# A helical minibinder against a Lactobacillus dehydratase

A phenylalanine in a loop of the target, 3-hydroxyacyl-[acyl-carrier-protein] dehydratase from Lactobacillus, meets two helices of this 78-residue minibinder at once. The surrounding site combines hydrophobic helix surfaces, the edge of a strand and further loops. All structures and binding outcomes here are computational estimates, and none has been measured.

Target sequence: MPINAAEIQSKLDCQPSLMLLDQVVVLDKDKQIIAQKSVSANEIYFQGHFPNNPVMPGVLLIESMVEAAKLMWDEPDLVLTQVKRGRFREMVKPGMQLTIKVIAKEKYSCQAEVLIAEKKACTADLSFRTE

Starting binder sequence: NFELWLKRQIKIMLLVFASSLEEMDEEEAKKEFNAQVDELLEYWANEFEKAGIDAKELFKRIEKKMEEVVKEIEEENQ

Folding the sequences together gives this model.
């Protein structure tokens, strides 16, 4: 069932200016989630000292996967404990549309990717613990 | 809360670096890590400037959080 930005903000208790997911388009609880993010030139992480080459930091791509995983498991307090096979393949720039996919493999581990169209911009396997 | 936000991002950075060191050439992993640090420092500095926190305090907070996260990661690898 799709969930919008306001529901995401509420479930994750995040500041609107730091929202990394705009909506959830597929949610199969405990199994998979597909979310989306439109990368705007007005994002706060592009307002640095080097405005001529705006690139979304790779750490934020992983963070989007973490946020999606929290929604998939309905566990807003999950703590990331491990990243495996983390790869950054494409630069993410203003105007791009991201698809964030997370597929659960075990109780609290998953495979995750961020896509630009059909190209994998970032991939990683993530493991978590509960608080 | 800036402290939890910063800590989470630092942890992601360190966990990605640890993965890269195990899975790719060490020099390539360091190059990738340094590039990510440069991007994050710029981003963090902008957030701190908006909050009225000067750059000297930023580095102090980053260093403190790095130490905390390293301890957390070491404990989780028990």
């Amino acid at each position: 069932m799709p969930i919008n930005a306001a529901e995401i903000q509420s479930k994750l208790d995040c500041q609107p200016s730091l929202m990394l997911l705009d909506q959830v388009v597929v949610l199969d609880k405990d199994k998979q989630i597909i979310a989306q993010k439109s990368v705007s030139a007005n994002e706060i992480y592009f307002q640095g000292h080097f405005p001529n080459n705006p690139v979304m930091p790779g750490v934020l791509l992983i963070e989007s996967m973490v946020e999606a995983a929290k929604l998939m498991w309905d566990e807003p307090d999950l703590v990331l404990t491990q990243v495996k096979r983390g790869r950054f393949r494409e630069m993410v720039k203003p105007g791009m549309q991201l698809t964030i996919k997370v597929i659960a493999k075990e109780k609290y581990s998953c495979q995750a990717e961020v896509l630009i169209a059909e190209k994998k911009a970032c991939t990683a396997d993530l493991s978590f613990r509960t608080e | 809360n800036f402290e939890l936000w910063l800590k989470r991002q630092i942890k992601i950075m360190l966990l990605v670096f640890a993965s890269s060191l195990e899975e790719m050439d060490e020099e390539e992993a360091k190059k990738e890590f340094n590039a990510q640090v440069d991007e994050l420092l710029e981003y963090w500095a902008n957030e701190f400037e908006k909050a009225g926190i000067d750059a000297k305090e930023l580095f102090k907070r980053i260093e403190k959080k790095m130490e905390e996260v390293v301890k957390e990661i070491e404990e989780e690898n028990q």

Each step edits the current lead, initially the starting binder, and is compared with it. Edited residues always belong to the binder.

## The second and third helices

Step 1 puts valine in place of Asn46, a second-helix residue that hydrogen-bonds to the backbone of target Gln47. With this edit, the target is predicted to find the binder a tighter partner. Val46 packs against target Ile44, suggesting that a nonpolar contact is worth more here than the hydrogen bond. The variant becomes the current lead.

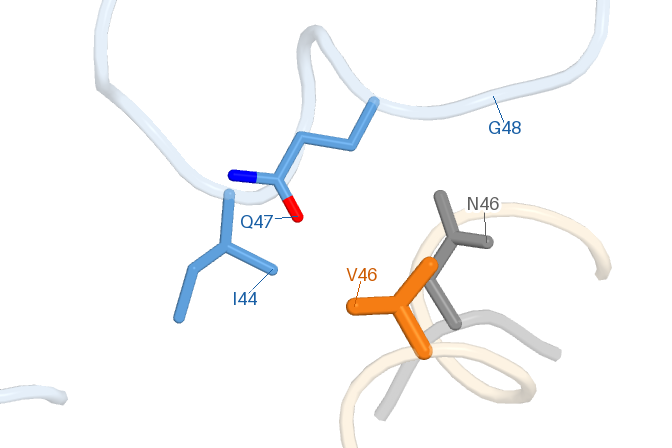
Valine (orange) in place of binder Asn46 (gray), with target Ile44, Gln47 and Gly48 (blue). In every panel, a dashed line is a polar contact in that particular model; the discussion ignores those that don't recur across predictions.

Step 2 tries aspartate in place of Glu76, which reaches from the third helix to touch target Thr81 and form a salt bridge with Arg129. The variant is predicted to preserve affinity. The shorter acid keeps both interactions, which probably explains the tolerance, and the edit is not retained.

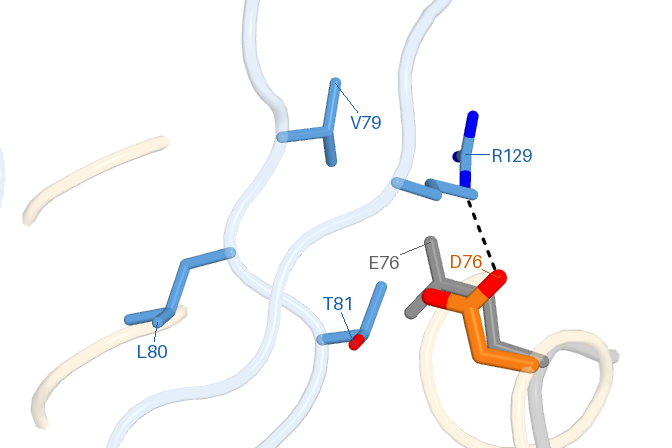
Aspartate in place of Glu76, with target Thr81 and Arg129.

## The face of the first helix

Step 3 combines isoleucine in place of Leu15, which lies along the target strand from Leu80 to Val83, with leucine in place of Val16, which contacts target Val83 and Phe88. Modelled engagement fades sharply. Ile15 still follows the strand, but Leu16 trades Phe88 for Ile62, and binder Lys11 and Ser19 lose their hydrogen bonds to the backbone of target Leu80 and Arg85. Side-chain shape seems to matter even among hydrophobic residues. Both edits are dropped.

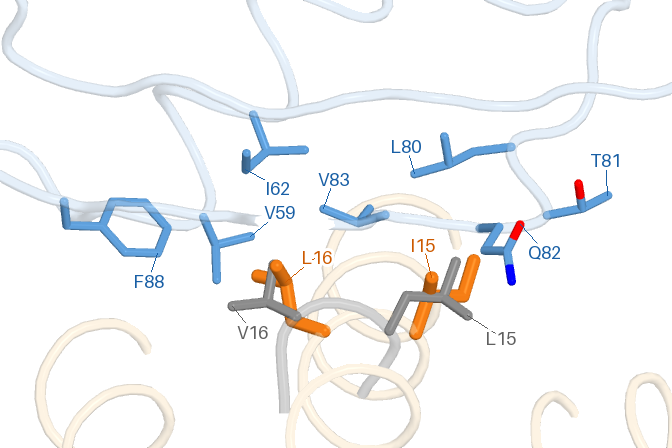
Isoleucine in place of Leu15 and leucine in place of Val16, with target Ile62, Leu80 to Val83, and Phe88.

Step 4 places lysine in place of Ile12, which nestles against target Val59, Ile62 and Glu63, and arginine in place of Glu72, a third-helix salt-bridge partner of target Arg129. The target is expected to find this binder a much looser partner. Lys12 pairs with target Glu63 but leaves Ile62, while Arg72 makes no lasting contact. A charge in a largely nonpolar spot and the lost Arg129 bridge could both contribute. Neither edit is kept.

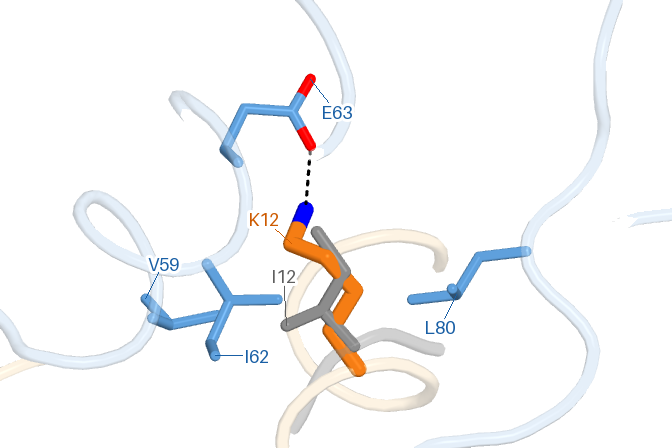
Lysine in place of Ile12, with target Val59, Ile62, Glu63 and Leu80.

Step 5 introduces histidine in place of Gln9, which hydrogen-bonds to target Glu63, and leucine in place of Gln36, which grazes target Val59 and Phe88 from the second helix. The pair is computed to be affinity-preserving. His9 keeps the bond and touches target Val59 and Leu60, and Leu36 settles against Gly58, Val59 and Phe88. Binder Tyr43 loses target Leu60, so gains and losses may cancel. The current lead stands.

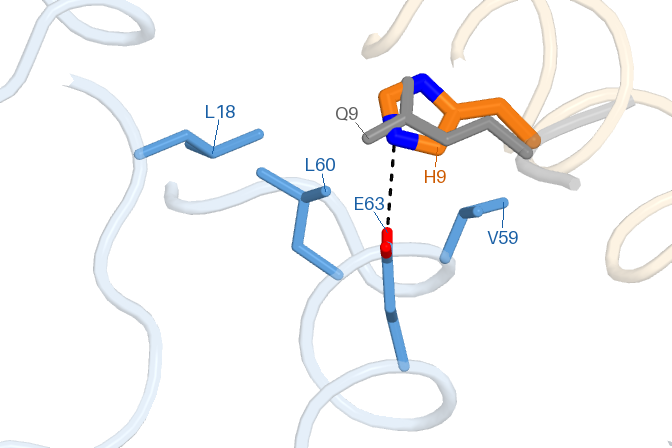
Histidine in place of Gln9, with target Val59, Leu60 and Glu63.

Step 6 tests isoleucine in place of Lys11, which hydrogen-bonds to the backbone of target Leu80 despite lying near the like-charged Arg129. Predicted engagement fades. Ile11 only brushes Leu80, and the binder shifts on the target. Its side chain cannot donate a hydrogen bond, a loss that apparently outweighs any relief of repulsion. Lys11 stays.

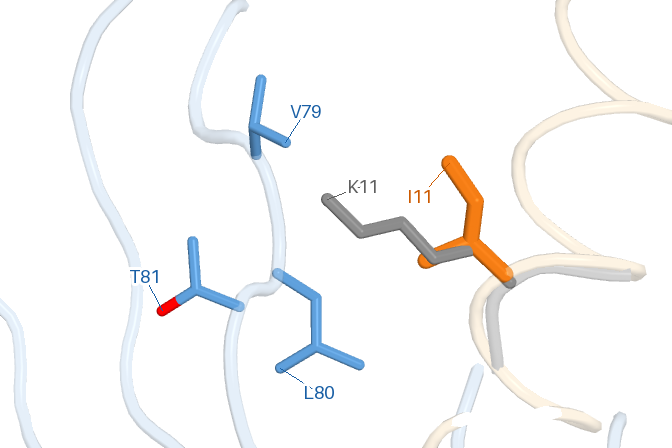
Isoleucine in place of Lys11, with target Val79, Leu80 and Thr81.

## Around the target's helices and strand edge

Step 7 puts aspartate in place of Glu47, a second-helix residue resting on target Ile44. The modelled binder becomes a looser partner for the target. Asp47 leaves Ile44 and makes only a glancing contact with target His49, so glutamate's extra methylene probably supplies useful reach. The edit is discarded.

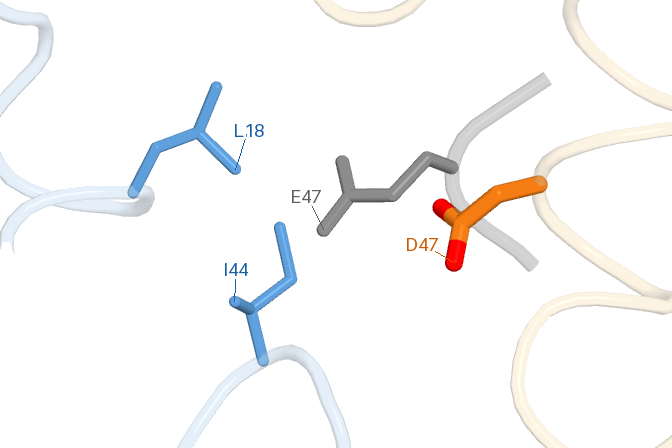
Aspartate in place of Glu47, with target Leu18 and Ile44.

Step 8 pairs arginine in place of Gln9, the partner of target Glu63, with proline in place of Val16, which sits on target Val83 and Phe88. The pair is predicted to be strongly affinity-lowering, and no reliable bound arrangement emerges. Proline lacks the backbone amide hydrogen that a helix needs and may disrupt the first helix, although arginine's share is unknown. Both are set aside.

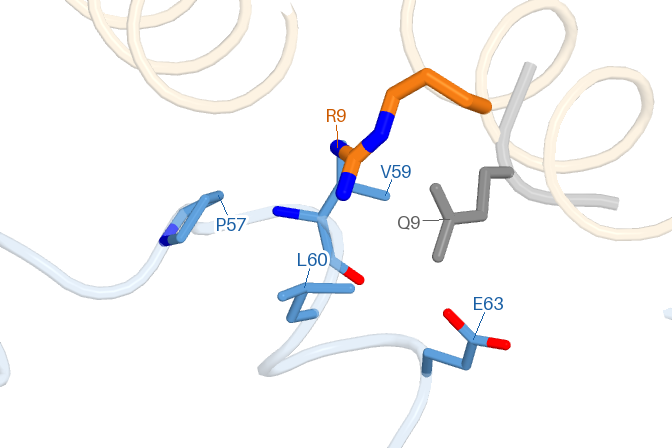
Arginine in place of Gln9, with the variant laid onto the earlier design's pose, near target Val59, Leu60 and Glu63.

Step 9 has aspartate in place of Glu42, which touches target His49 and bonds to its backbone, and lysine in place of Tyr43, which covers target Ile44, Tyr45 and Leu60. Engagement is expected to weaken. The binder moves, Asp42 has no stable contact, and Lys43 retains only Tyr45. A charged side chain plausibly suits this hydrophobic patch poorly, though the edits are not separated. The current lead is unchanged.

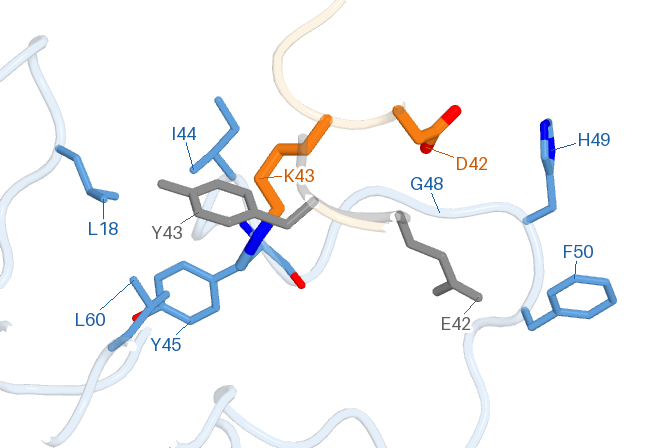
Aspartate in place of Glu42 and lysine in place of Tyr43, with target Ile44, Tyr45, His49 and Leu60.

Step 10 brings leucine in place of Ser19 and alanine in place of Glu23. Both original residues hydrogen-bond to the backbone of target Arg85; the serine also touches Val83, and the glutamate lies against Arg85. The target is predicted to find this variant a far looser partner. Its placement is uncertain, perhaps because neither new side chain can hydrogen-bond to the loop. Neither edit goes forward.

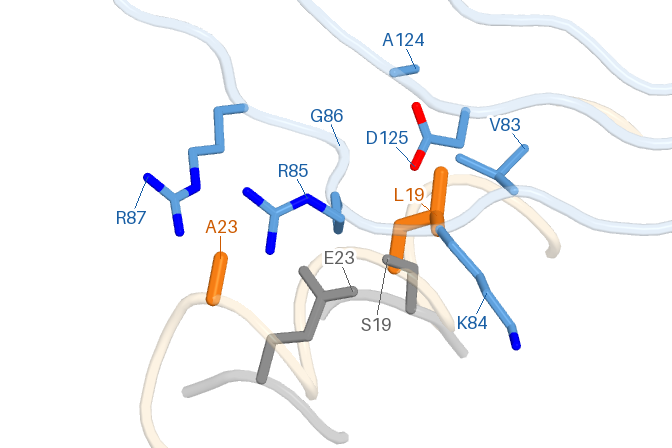
Leucine in place of Ser19 and alanine in place of Glu23, with the variant laid onto the earlier design's pose, near target Val83 to Arg87.

Step 11 uses valine in place of Ile12, which contacts target Val59, Ile62 and Glu63, and histidine in place of Leu15, which lines the target strand. The computed effect is strongly affinity-lowering, with no dependable binding position. A smaller residue and a more polar one together probably undermine the hydrophobic centre of the interface. Both are dropped.

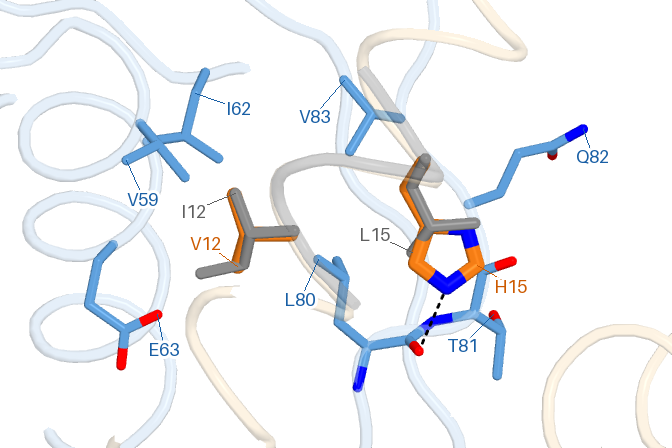
Valine in place of Ile12 and histidine in place of Leu15, with target Val59, Ile62 and Leu80 to Val83.

## The target loops and the binder's periphery

Step 12 combines leucine in place of Met24, a loop residue with no regular target contact, with aspartate in place of Glu42, the partner of target His49. Predicted engagement intensifies. Asp42 keeps the bond to the His49 backbone and packs against target Gly48, while Leu24 still has no steady partner. Binder Glu22 also gains a salt bridge to target Lys84. Neither edit can be credited alone, but aspartate's presence here points to Lys43 as the likelier problem in step 9. This variant becomes the current lead.

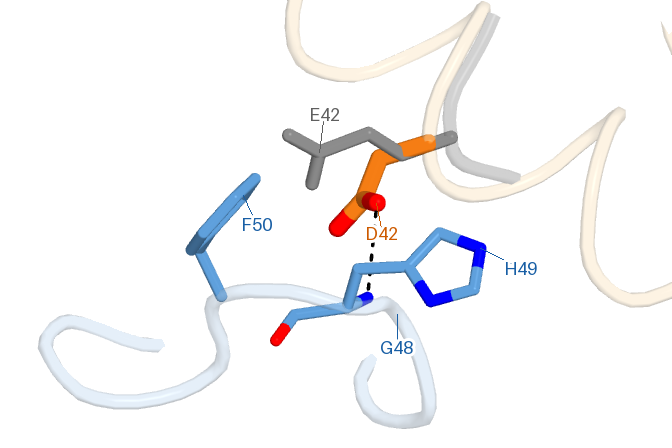
Aspartate in place of Glu42, with target Gly48, His49 and Phe50.

Step 13 puts glutamine in place of Ser20, which makes no persistent contact from the first helix, and leucine in place of Tyr43, which lies on target Ile44, Tyr45 and Leu60. The target is expected to find the result a tighter partner. Gln20 reaches the backbone of target Gly86, and Leu43 adds target Leu18 to the tyrosine's contacts. Binder Trp5 now meets target Cys14 and Pro16, and binder Gln9 bonds to target Gln15. Longer polar reach and a better hydrophobic fit may both help, and the pair enters the current lead.

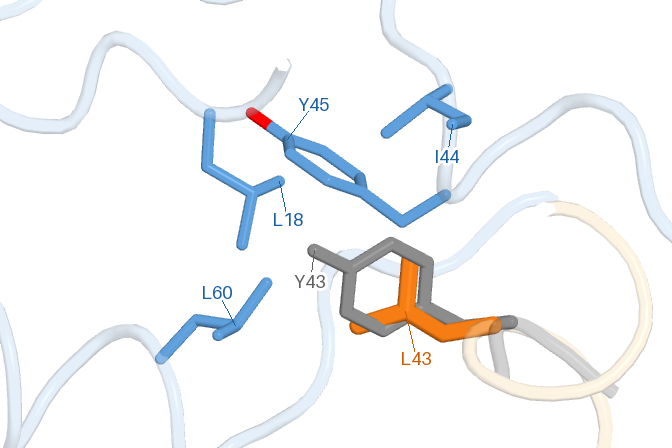
Leucine in place of Tyr43, with target Leu18, Ile44, Tyr45 and Leu60.

Step 14 tries aspartate in place of the binder's own Glu63, a third-helix residue without a steady target partner. The edit is modelled as affinity-preserving. Asp63 likewise makes no lasting contact, consistent with a conservative change away from the interface, and it is not adopted.

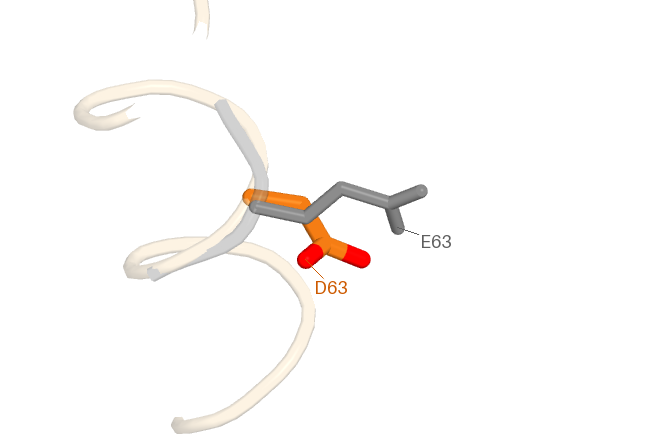
Aspartate in place of binder Glu63, with no target residue near enough to draw.

Step 15 introduces tryptophan in place of Ser19, which bonds to the backbone of target Val83 and Arg85, and asparagine in place of Gln20, which bonds to that of Gly86. Computed engagement fades. Trp19 leans on target Lys84 and Arg85, Asn20 merely skims Arg87, and the backbone bonds vanish, as does the one from binder Glu23. Added bulk seems a poor substitute for these polar contacts, and both edits are discarded.

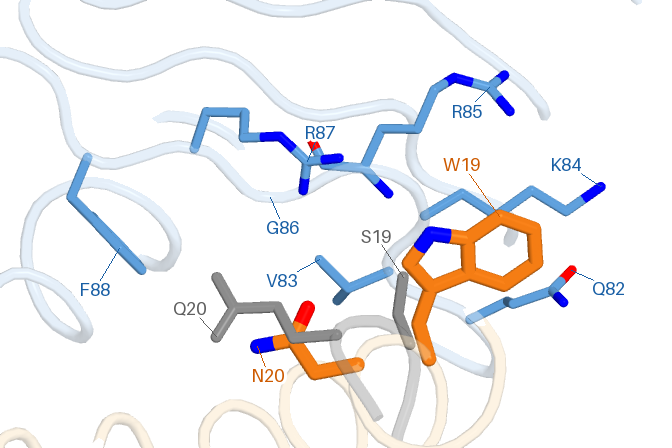
Tryptophan in place of Ser19 and asparagine in place of Gln20, with target Val83 to Arg87.

## Along the first helix

Step 16 pairs valine in place of Phe2, which lightly touches target Gln15, with histidine in place of Gln9, which now bonds to target Gln15 and Glu63 and contacts Val59. The predicted result is a looser partner for the target. Val2 has no stable contact, and His9 gains Leu60 but loses Gln15. Binder Trp5 and Arg8 also let go of target Pro16 and Asp13, respectively, suggesting a weaker hold on that loop. Neither edit is kept.

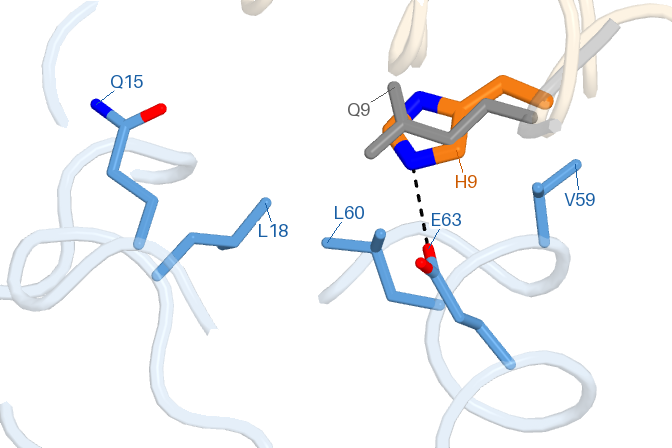
Histidine in place of Gln9, with target Gln15, Val59, Leu60 and Glu63.

Step 17 joins histidine in place of Gln9, the link between target Gln15 and Glu63, with arginine in place of Lys11, which bonds to the backbone of target Leu80. The combination is predicted to lower affinity. Arg11 keeps that bond and touches target Val79, but sits near the positive Arg129, while His9 again lacks the Gln15 bond. Either could be costly, and the current lead stands.

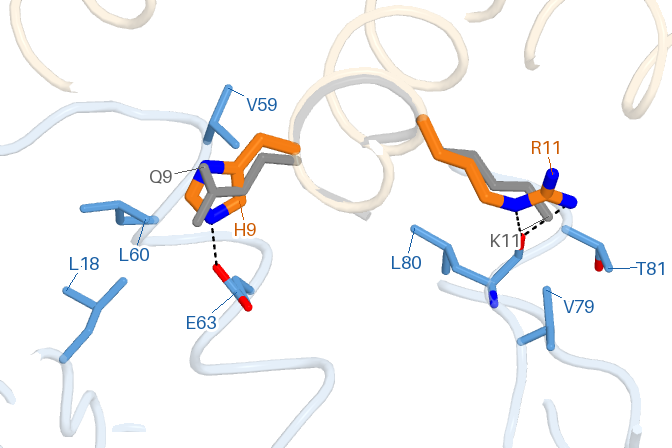
Histidine in place of Gln9 and arginine in place of Lys11, with target Leu60, Glu63, Val79 and Leu80.

Step 18 tests lysine in place of Glu22, which has no steady target contact in the current lead. Modelled engagement weakens. Lys22 has none either, so its own contacts do not explain the result. An added positive charge may be unwelcome near the target's basic Lys84 and Arg85. Glu22 stays.

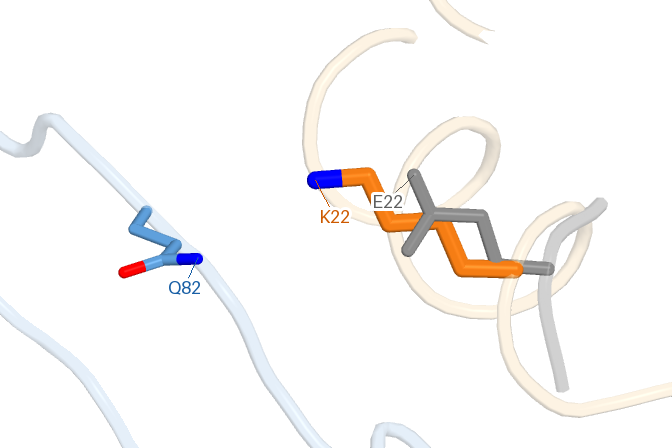
Lysine in place of Glu22, with target Gln82.

Step 19 makes a single edit, histidine in place of Gln9, the residue touching target Gln15, Val59 and Glu63. The target is expected to find this binder a looser partner. The Gln15 bond goes, binder Trp5 leaves target Cys14 and Pro16, and binder Arg8 loses the Asp13 backbone. Histidine could therefore account for steps 16 and 17. Its apparent tolerance in step 5 may reflect the accompanying Leu36, or a lead with no Gln15 bond to lose. Gln9 is retained.

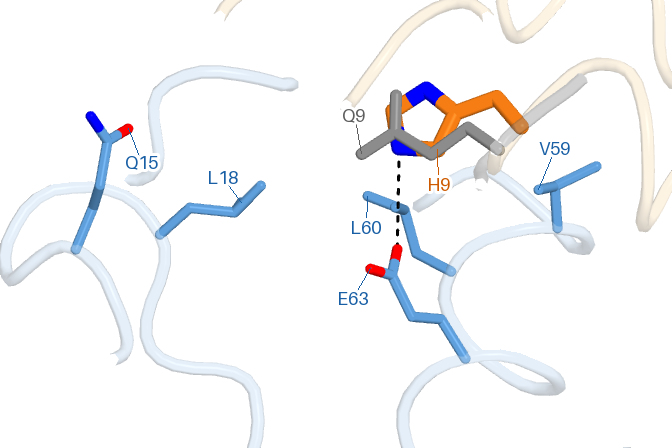
Histidine in place of Gln9, with target Gln15, Leu18, Leu60 and Glu63.

## What the target wants from a binder

The best design comes from step 13 and carries Gln20, Leu24, Asp42, Leu43 and Val46. It is predicted to bind far better than the starting binder, with a confidently modelled interface.

Final binder sequence: NFELWLKRQIKIMLLVFASQLEELDEEEAKKEFNAQVDELLDLWAVEFEKAGIDAKELFKRIEKKMEEVVKEIEEENQ

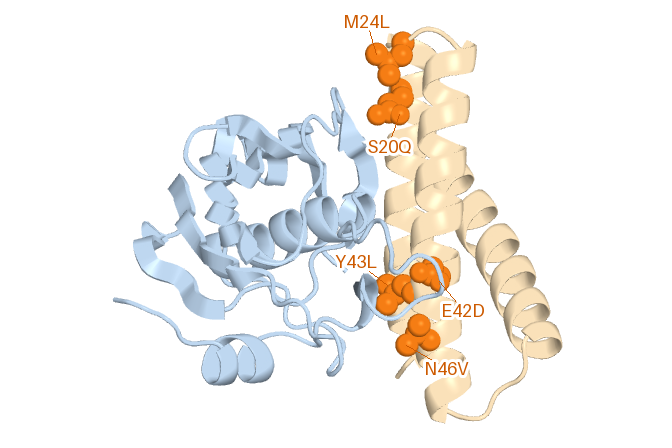
The final complex, with the target in pale blue, the binder in pale orange and the side chains that differ from the start as orange spheres.

The predictions favor a closely fitted hydrophobic centre, with binder Ile12, Leu15 and Val16 against target Val59, Ile62, the Leu80 to Val83 strand, and Phe88. Every variant that alters these positions fares much worse, although each carries paired edits. On the second helix, they favor nonpolar Leu43 and Val46 over the patch around target Ile44, beside the long side chain of Glu47.

Around that centre, the predictions favor polar side chains that reach the target backbone: Lys11 to Leu80, Ser19 to Val83 and Arg85, Gln20 to Gly86, Glu23 to Arg85, and Asp42 to His49. Binder Gln9 links target Gln15 and Glu63, next to where binder Trp5 and Arg8 hold the Asp13 to Pro16 loop. Either acid serves at binder position 76, opposite target Arg129.

The models argue against charge on the hydrophobic patches, proline within the first helix, bulky or nonpolar replacements for the backbone partners, a shorter acid at position 47, lysine at position 22, and histidine at position 9 once the bond to target Gln15 is in place.